The target is a bacterial tyrosine-type recombinase/integrase: MFDNRKHLTSREVERLLEAIKGSRNAPRDFCLVLLMYRHGLRVSEACRLRLDQVDTKSRQLHVTRLKGGLSTTHPLRGDELRAIQKWLSVRGKLKPESKAFFVSEQKKPLHRSTVNLSRWKSFCPIASAK

The starting design is a 70-residue minibinder: MSLFEWLLENFGFSEEFLEQLKTREAAEEMLEFLEQFDDDDDFGEVFRDIMIALLRILLEDDYEFEDEDE

A model of the two together, with the target as the first chain:
Amino acid sequence: MFDNRKHLTSREVERLLEAIKGSRNAPRDFCLVLLMYRHGLRVSEACRLRLDQVDTKSRQLHVTRLKGGLSTTHPLRGDELRAIQKWLSVRGKLKPESKAFFVSEQKKPLHRSTVNLSRWKSFCPIASAK
Amino acid sequence: MSLFEWLLENFGFSEEFLEQLKTREAAEEMLEFLEQFDDDDDFGEVFRDIMIALLRILLEDDYEFEDEDE
């Protein structure tokens, strides 16, 4: 028995990944969700990935866990490598100064705590209707 | 375990957000709003993208929306 993490079925993950292909940041978000699923990453762990943790030449992902602190190395599969290469192509055109693997459209690291639900509520007509 | 519970735990979606999706009309209006939403900052991009993906799944499936309040 491992920890209390929630688990997705492979079918659910495939559905989510397919829906992401229609988004404006599809290469980034596809890669983000795929790596989270395959390697059991929390979103905060994925957002903290650095470029030097993703080794496409040796096909390895170096994982640092927030809980427990132990680093592990996981193999990368072919579809993960394709998703990583697609994202790195887009990322390279942004020319970010950050060493974070994932960056926003504004070239900054992603943070889970930066999801702006209060700003979202002010723009959402359903959230303000009543 | 469902996709919704995973999203709540991992992306910070709230039960309030899920309650806003109780009717098909509300989900369709939310999707239309999000697709036009121009988020220029770092804070909403992943949230917006994942929420759009969720809404597309709900609208394509025979998800059990509630009828209009009448």
């Amino acid at each position: 028995m491992f920890d209390n993490r929630k688990h997705l079925t492979s079918r659910e993950v495939e559905r989510l990944l397919e829906a992401i292909k229609g988004s404006r940041n599809a290469p980034r978000d596809f890669c983000l969700v795929l790596l989270m699923y395959r390697h059991g990453l929390r979103v905060s762990e994925a957002c903290r990935l650095r470029l030097d943790q993703v080794d496409t030449k040796s096909r390895q992902l170096h994982v640092t866990r927030l809980k427990g602190g132990l680093s592990t190395t996981h193999p990368l599969r072919g579809d993960e490598l394709r998703a990583i290469q697609k994202w790195l192509s887009v990322r390279g055109k942004l020319k970010p100064e950050s060493k974070a693997f994932f960056v926003s459209e504004q070239k900054k690291p992603l943070h889970r705590s930066t999801v702006n639900l209060s700003r979202w509520k002010s723009f959402c007509p359903i959230a303000s209707a009543k | 375990m469902s996709l919704f519970e995973w999203l709540l735990e991992n992306f910070g979606f709230s039960e309030e957000f899920l309650e806003q999706l109780k009717t098909r009309e509300a989900a369709e209006e939310m999707l239309e709003f999000l697709e036009q939403f121009d988020d220029d900052d770092d804070f909403g991009e992943v949230f917006r993208d994942i929420m759009i993906a969720l809404l597309r799944i709900l609208l394509e499936d025979d998800y059990e929306f509630e009828d209009e309040d009448e």

The site is largely hydrophobic, with charged edges. The binder's first helix lies against target Leu8, Met36 and Val43, while its second and third helices meet the stretch from target Trp120 to Ala127. Its fourth helix runs past target Leu32, Ile20 and Ala19, with salt bridges to target Arg28 and Arg15 near either end.

All structures and binding changes here are computed, and none has been checked by measurement. Each mutant is built on the best design so far, which I call the template. Mutations are always in the binder.

## Mutant 1: Val46 to Leu

Val46, in helix 4, packs against target Leu32 and Leu110. The predicted affinity conferred by Leu exceeds that of the starting design, so this mutant becomes the template.

Leu46 lightly touches a wider ring of target residues: Asp29, Leu32, Val43, Cys47, Leu110 and His111. The longer side chain may fill this hollow better, and Leu suits a helix better than beta-branched Val. The gain comes despite binder Met51 losing target Trp120 and binder Ala53 losing target Ile20.

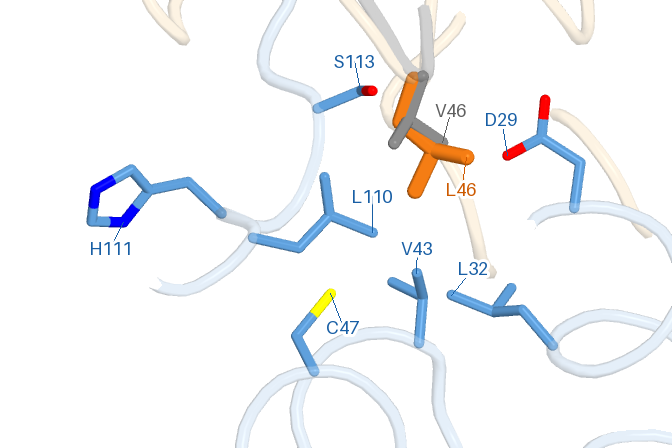
Val46 to Leu, with the old side chain gray, the new one orange and target residues, including Leu32 and Leu110, blue. In every panel, a dashed line is a polar contact in that particular model; the text goes by what most predictions agree on, which may be fewer bonds.

## Mutant 2: Phe11 to Leu

Phe11, in helix 1, rests on target Met36 and Val43. If it were changed to Leu, binding would probably be compromised, so Phe stays.

Leu11 keeps Val43 but not Met36, and helix 3 sheds contacts with target Trp120, Cys124 and Ile126. Leu may be a poor substitute for a broad ring spanning both partners.

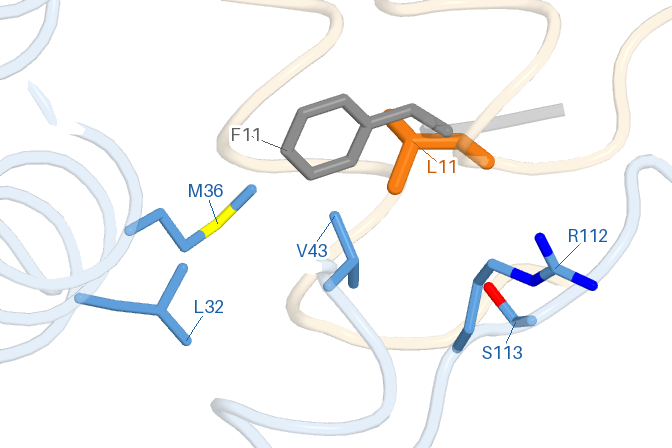
Phe11 to Leu, near target Leu32, Met36 and Val43.

## Mutant 3: Phe11 to Lys, Asp61 to Arg

Phe11 again gives up its place on target Met36 and Val43, and the loop residue Asp61 starts out salt-bridged to target Arg15. Together these mutations are predicted to make the binder bind far worse, and both are dropped.

No reliable bound structure emerges. Putting a charge on a hydrophobic patch and facing one Arg with another are both plausible causes, but they cannot be separated here.

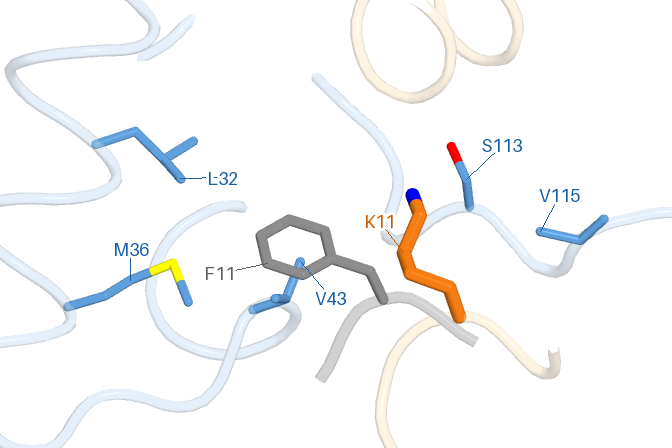
Phe11 to Lys, with target Leu32, Met36 and Val43.

## Mutant 4: Phe11 to Tyr

This adds a hydroxyl to the ring lying on target Met36 and Val43. The mutation is predicted to be affinity-reducing, and the template stands.

Tyr11 contacts target Val43 and Arg112, while both it and binder Asn10 lose Met36. Aromaticity alone seems insufficient, perhaps because the hydroxyl draws the ring toward more polar surroundings.

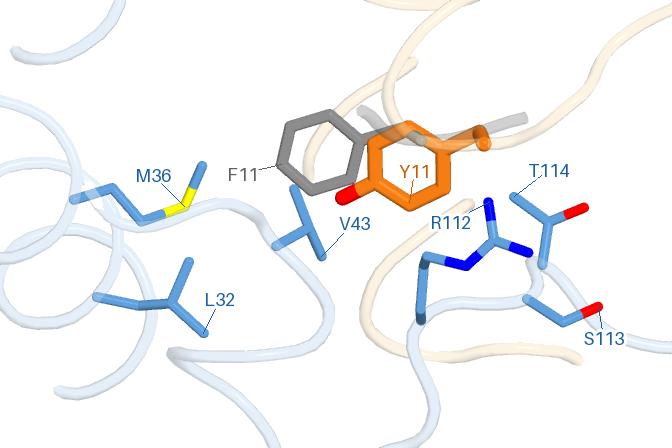
Phe11 to Tyr, beside target Met36, Val43 and Arg112.

## Mutant 5: Glu9 to Asp, Glu45 to Leu, Ala53 to Ile

Glu9, in helix 1, touches target Lys6. In helix 4, Ala53 sits on target Ala19, and Glu45 salt-bridges to target Arg28, packs against Ser104 and Glu105, and hydrogen-bonds to the Glu105 backbone. Predicted binding by this mutant trails that of the template, so it is set aside.

Its placement is too uncertain to read contacts from. Leu cannot replace the polar bonds of Glu45, though crowding by Ile53 or the shorter reach of Asp9 could also matter.

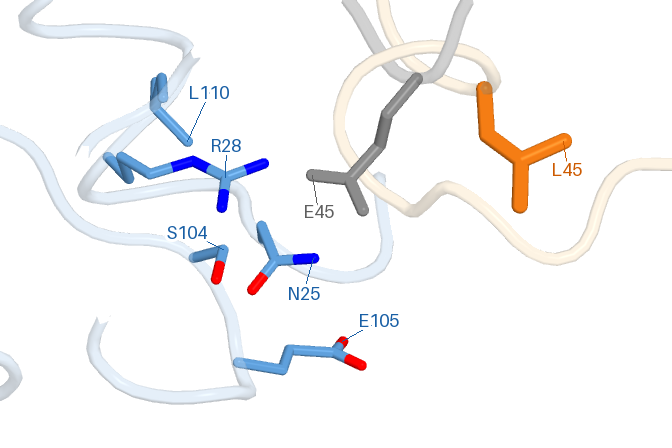
Glu45 to Leu, near target Arg28, Ser104 and Glu105.

## Mutant 6: Phe43 to Tyr, Ile57 to Val

Both lie in helix 4, where Phe43 grazes target Arg119 and Trp120, and Ile57 packs on target Arg15, Leu16 and Ala19. Relative to the template, the mutant is a roughly equivalent binder in the prediction, and is not kept.

Tyr43 meets target His111 and makes a backbone hydrogen bond to Asn116, while the smaller Val57 loses Ala19. Gains and losses may cancel.

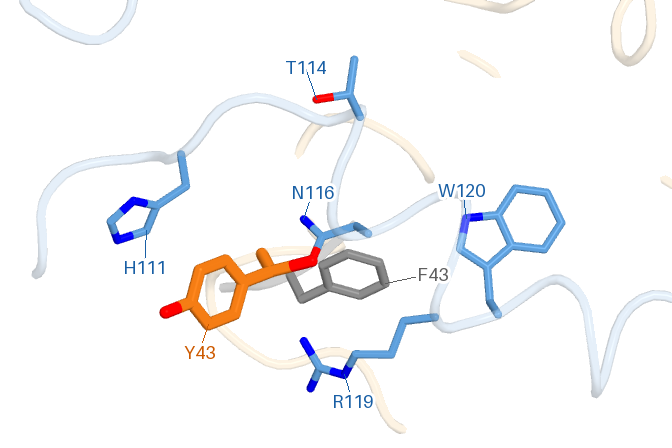
Phe43 to Tyr, with target His111, Asn116, Arg119 and Trp120.

## Mutant 7: Phe11 to Ile, Asp42 to Pro, Arg56 to Lys

Phe11 sits on target Met36 and Val43. In helix 4, Asp42 has no lasting contact in this template, and Arg56 skims target Ala19. The expected affinity about equals that of the template, which is retained.

Ile11 keeps only faint contact with both partners, Pro42 packs against target Ser104 and Leu110, and Lys56 has no steady partner. Pro often suits the start of a helix and might offset a loss at position 11, so Ile is not necessarily harmless alone.

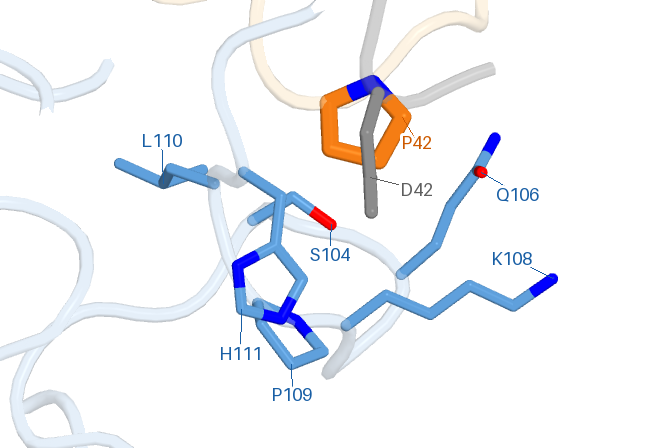
Asp42 to Pro, next to target Ser104 and Leu110.

## Mutant 8: Ala26 to Met

Ala26, in helix 3, just brushes target Ile126. With Met here, binding would probably be essentially untouched, so Ala remains.

Met26 also only brushes Ile126, suggesting that extra length finds little to grip at this edge.

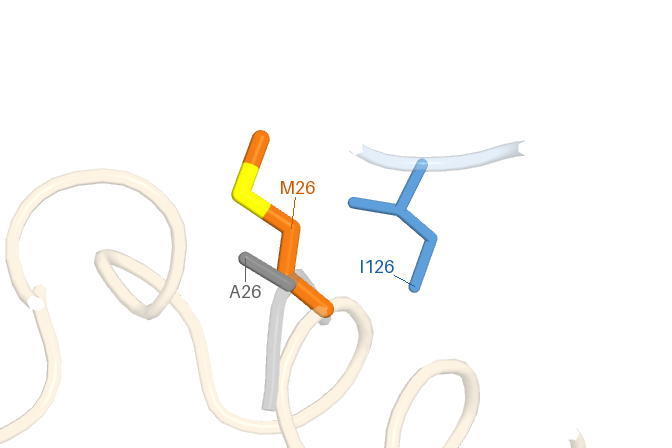
Ala26 to Met, beside target Ile126.

## Mutant 9: Leu34 to Phe, Phe43 to Gln

Leu34, in helix 3, leans on target Trp120, while Phe43 lightly touches target Arg119 and Trp120. The modelled mutant binds much as the template does, and neither mutation is adopted.

Phe34 still packs on Trp120, and Gln43 grazes target His111 and Ser113. Position 43 appears permissive in this template, perhaps because it is only loosely engaged.

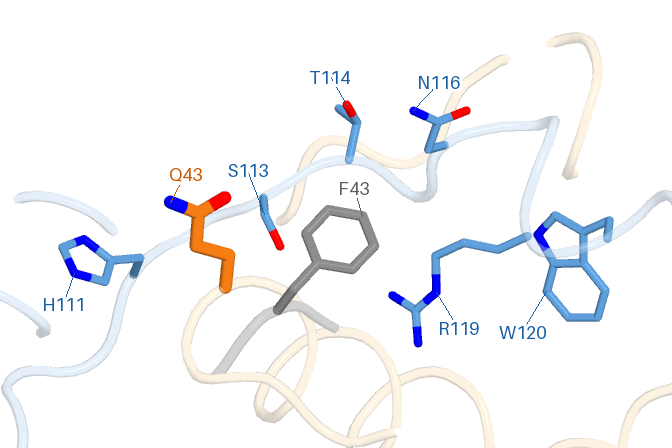
Phe43 to Gln, near target His111, Ser113 and Trp120.

## Mutant 10: Leu34 to Met, Asp42 to His

Leu34 contacts target Trp120, and Asp42 has no regular partner. The pair is predicted to be about affinity-neutral, leaving the template unchanged.

Met34 keeps Trp120, and His42 reaches target Phe123 with no evident benefit. Position 34 seems to accept various sizeable hydrophobic side chains.

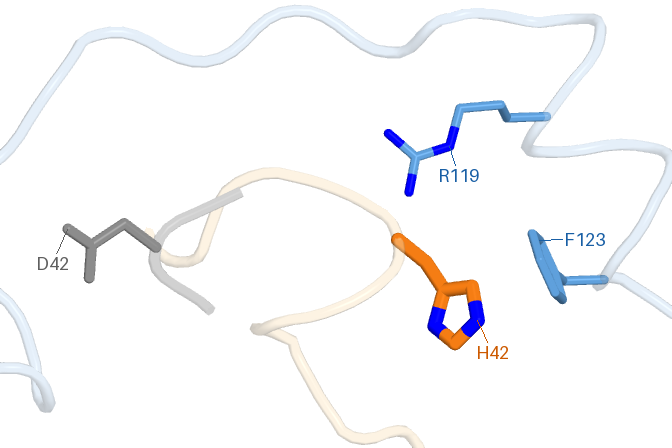
Asp42 to His, with the old binder overlaid on the new pose and target Arg119 and Phe123 drawn.

## Mutant 11: Leu21 to Phe, Glu29 to Phe, Phe33 to His

Leu21, in helix 2, makes no steady contact. In helix 3, Glu29 touches target Ile126, and Phe33 covers target Trp120, Phe123 and Cys124. Computed binding resembles that of the template, so these go no further.

Phe21 stays unengaged, Phe29 rests on Ile126, and His33 retains only Phe123. A more hydrophobic partner for Ile126 may compensate for the smaller footprint at position 33.

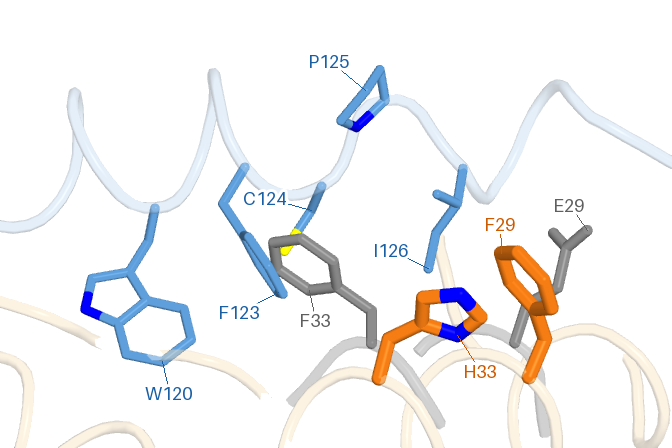
Phe33 to His and Glu29 to Phe, along target Trp120, Phe123, Cys124 and Ile126.

## Mutant 12: Phe13 to Ile, Glu16 to Gln, Asp40 to Pro

Phe13 is a loop residue without a stable contact. Glu16, in helix 2, packs on target Leu117, and Asp40, in the loop before helix 4, grazes target Gln106. These mutations make a better predicted binder than the template, and all three carry forward.

Ile13 and Gln16 have no steady partners, and Pro40 still only grazes Gln106, so their contacts don't explain the gain. Elsewhere, binder Ser2 hydrogen-bonds to the backbone of target His7, and binder Trp6 gains target Leu16. Changes in loop shape might be responsible.

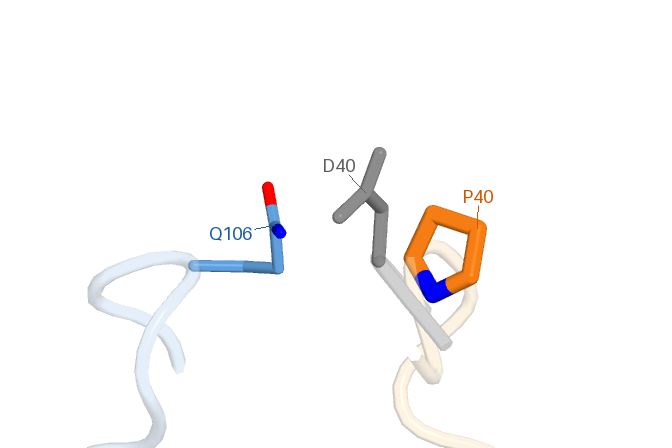
Asp40 to Pro, near target Gln106.

## Mutant 13: Phe11 to Val, Leu46 to Thr, Phe47 to Met

In the new template, Phe11 packs on target Val43, Leu46 on target Leu32 and Leu110, and neighboring Phe47 on target Val115 and Trp120. The predicted affinity falls far below the template's, and the mutant is discarded.

No trustworthy pose is found. Trimming three hydrophobic side chains at once, and making one polar, probably undermines the central packing, though no single mutation can be blamed.

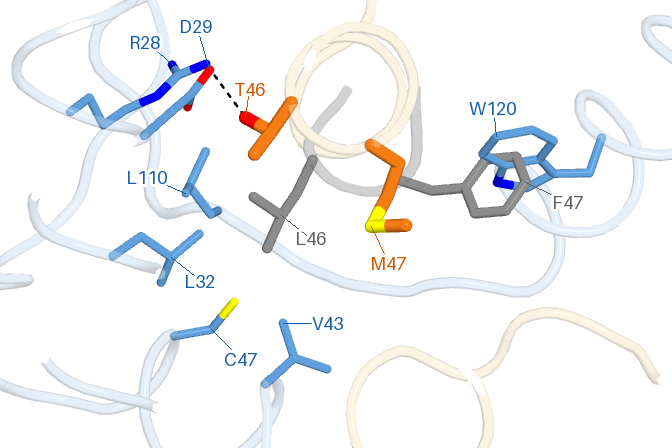
Leu46 to Thr and Phe47 to Met, with target Leu32, Leu110 and Trp120.

## Mutant 14: Asp42 to Gly, Ile50 to Leu

Asp42 now hydrogen-bonds to target Ser104, while Ile50, further along helix 4, only skims target Ile20 and Val33. With both mutations, binding would probably be improved, and this becomes the template.

The binder shifts on the target. Gly42 lightly touches Ser104 and Leu110, and Leu50 packs against Ile20. Helix 1 gains contacts with target Arg5, Lys6 and Leu16, although binder Asn10 loses target Met36 and binder Phe17 loses target Trp120. Gly may make room for the shift, or Leu may fit Ile20 better.

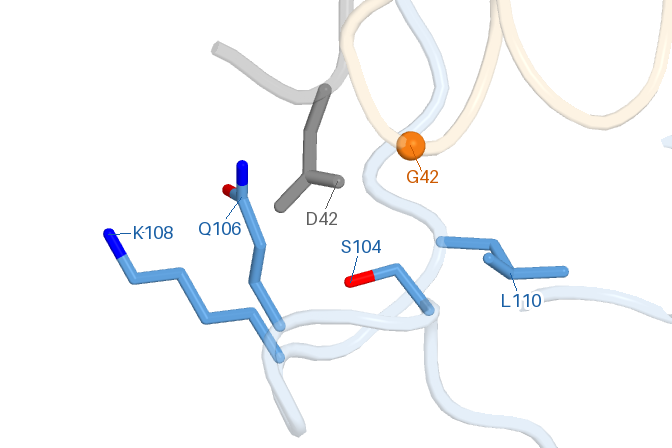
Asp42 to Gly, beside target Ser104 and Leu110.

## Mutant 15: Asn10 to Glu, Phe17 to Ala, Asp39 to Ala

Asn10, in helix 1, packs on target Val43 and hydrogen-bonds to its backbone. Phe17, in helix 2, now lacks a steady partner, and the loop residue Asp39 grazes target Arg119. This set is predicted to make the binder bind better, so it forms the next template.

Glu10 keeps both Val43 interactions, packs on target Met36 and Arg42, and forms a salt bridge with Arg42. Ala17 meets target Ile126, while Ala39 has no lasting contact. Binder Phe11 gains target Trp120 as binder Leu34 and Phe37 lose it. The salt bridge is an attractive explanation, but removing the bulk of Phe17 could also help.

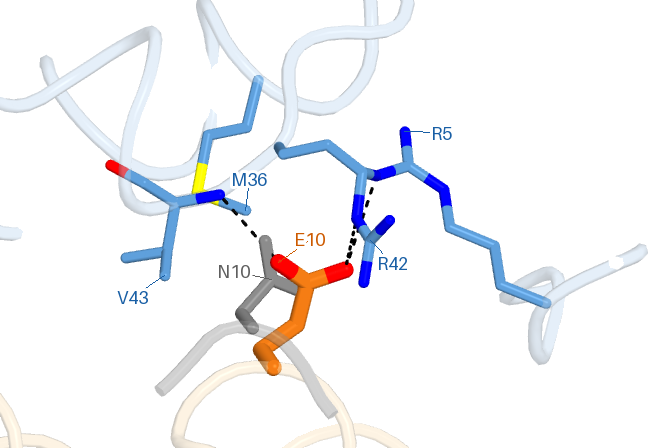
Asn10 to Glu, with target Met36, Arg42 and Val43.

## Mutant 16: Glu19 to Asp, Phe47 to Gln, Glu68 to Asp

Glu19, in helix 2, and Glu68, in the tail, have no steady contacts. Phe47 packs against target Trp120 and Ile126. The combination is predicted to be affinity-reducing and is not kept.

Neither Asp engages the target, and Gln47 only grazes Trp120. Helix 1 also loses some packing on target Glu12, Leu16 and Val43. Swapping a ring for a polar amide on this hydrophobic surface is the likeliest cause, though it is not tested alone.

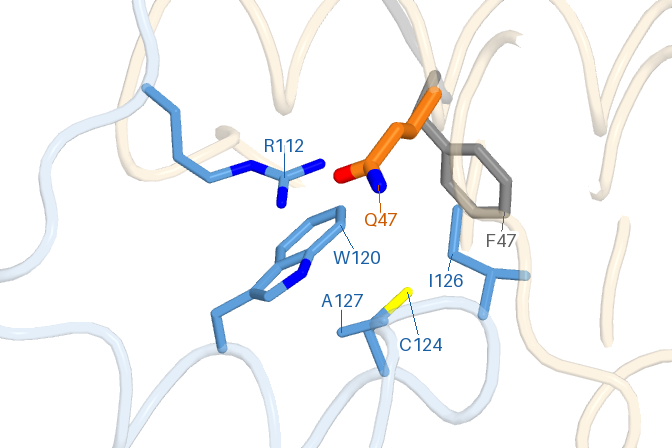
Phe47 to Gln, near target Trp120 and Ile126.

## The resulting design

The best design is mutant 15, predicted to bind far better than the start, with a confidently modelled interface: MSLFEWLLEEFGISEQALEQLKTREAAEEMLEFLEQFDAPDGFGELFRDLMIALLRILLEDDYEFEDEDE

It carries Leu46 from mutant 1, Ile13, Gln16 and Pro40 from mutant 12, Gly42 and Leu50 from mutant 14, and its own Glu10, Ala17 and Ala39.

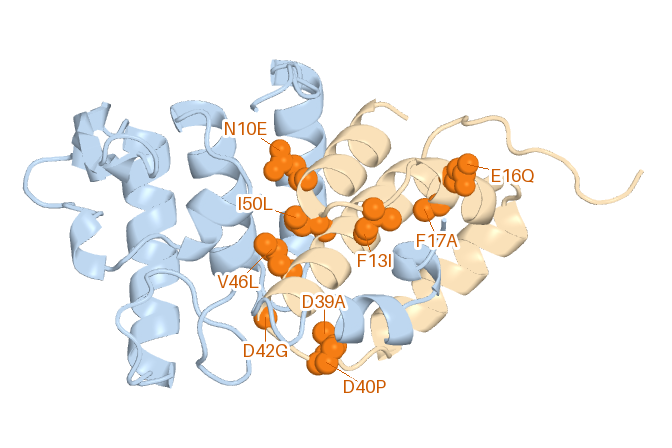
The final complex, with the target pale blue, the binder pale orange and side chains that differ from the start as orange spheres.

## What this target wants

The predictions favor a hydrophobic center. Binder Leu46 against target Leu32 is the only gain traced to a single mutation. Phe11, finally lying on target Val43 and Trp120, does better than Leu or Tyr. Phe47 on target Trp120 and Ile126, and Leu50 on target Ile20, are supported by combined mutants. Binder Leu3 and Trp6 cover target Leu8 and Leu16, and Phe33 and Phe37 cover target Phe123 to Pro125, though of these only Phe33 is tested.

At the edges, the models favor acidic side chains facing the target's arginines: binder Glu10 with Arg42, Glu45 and Asp49 with Arg28, and Asp61 with Arg15. They also favor Pro40, Gly42 and Ala17 in the combinations tried, while substitutions at binder positions 26, 34 and 43 make little difference in the earlier template.

The predictions argue against polar or charged side chains at binder positions 11, 46 and 47, and against giving up the acids at 45 and 61, although most of that evidence comes from mutants with several changes at once.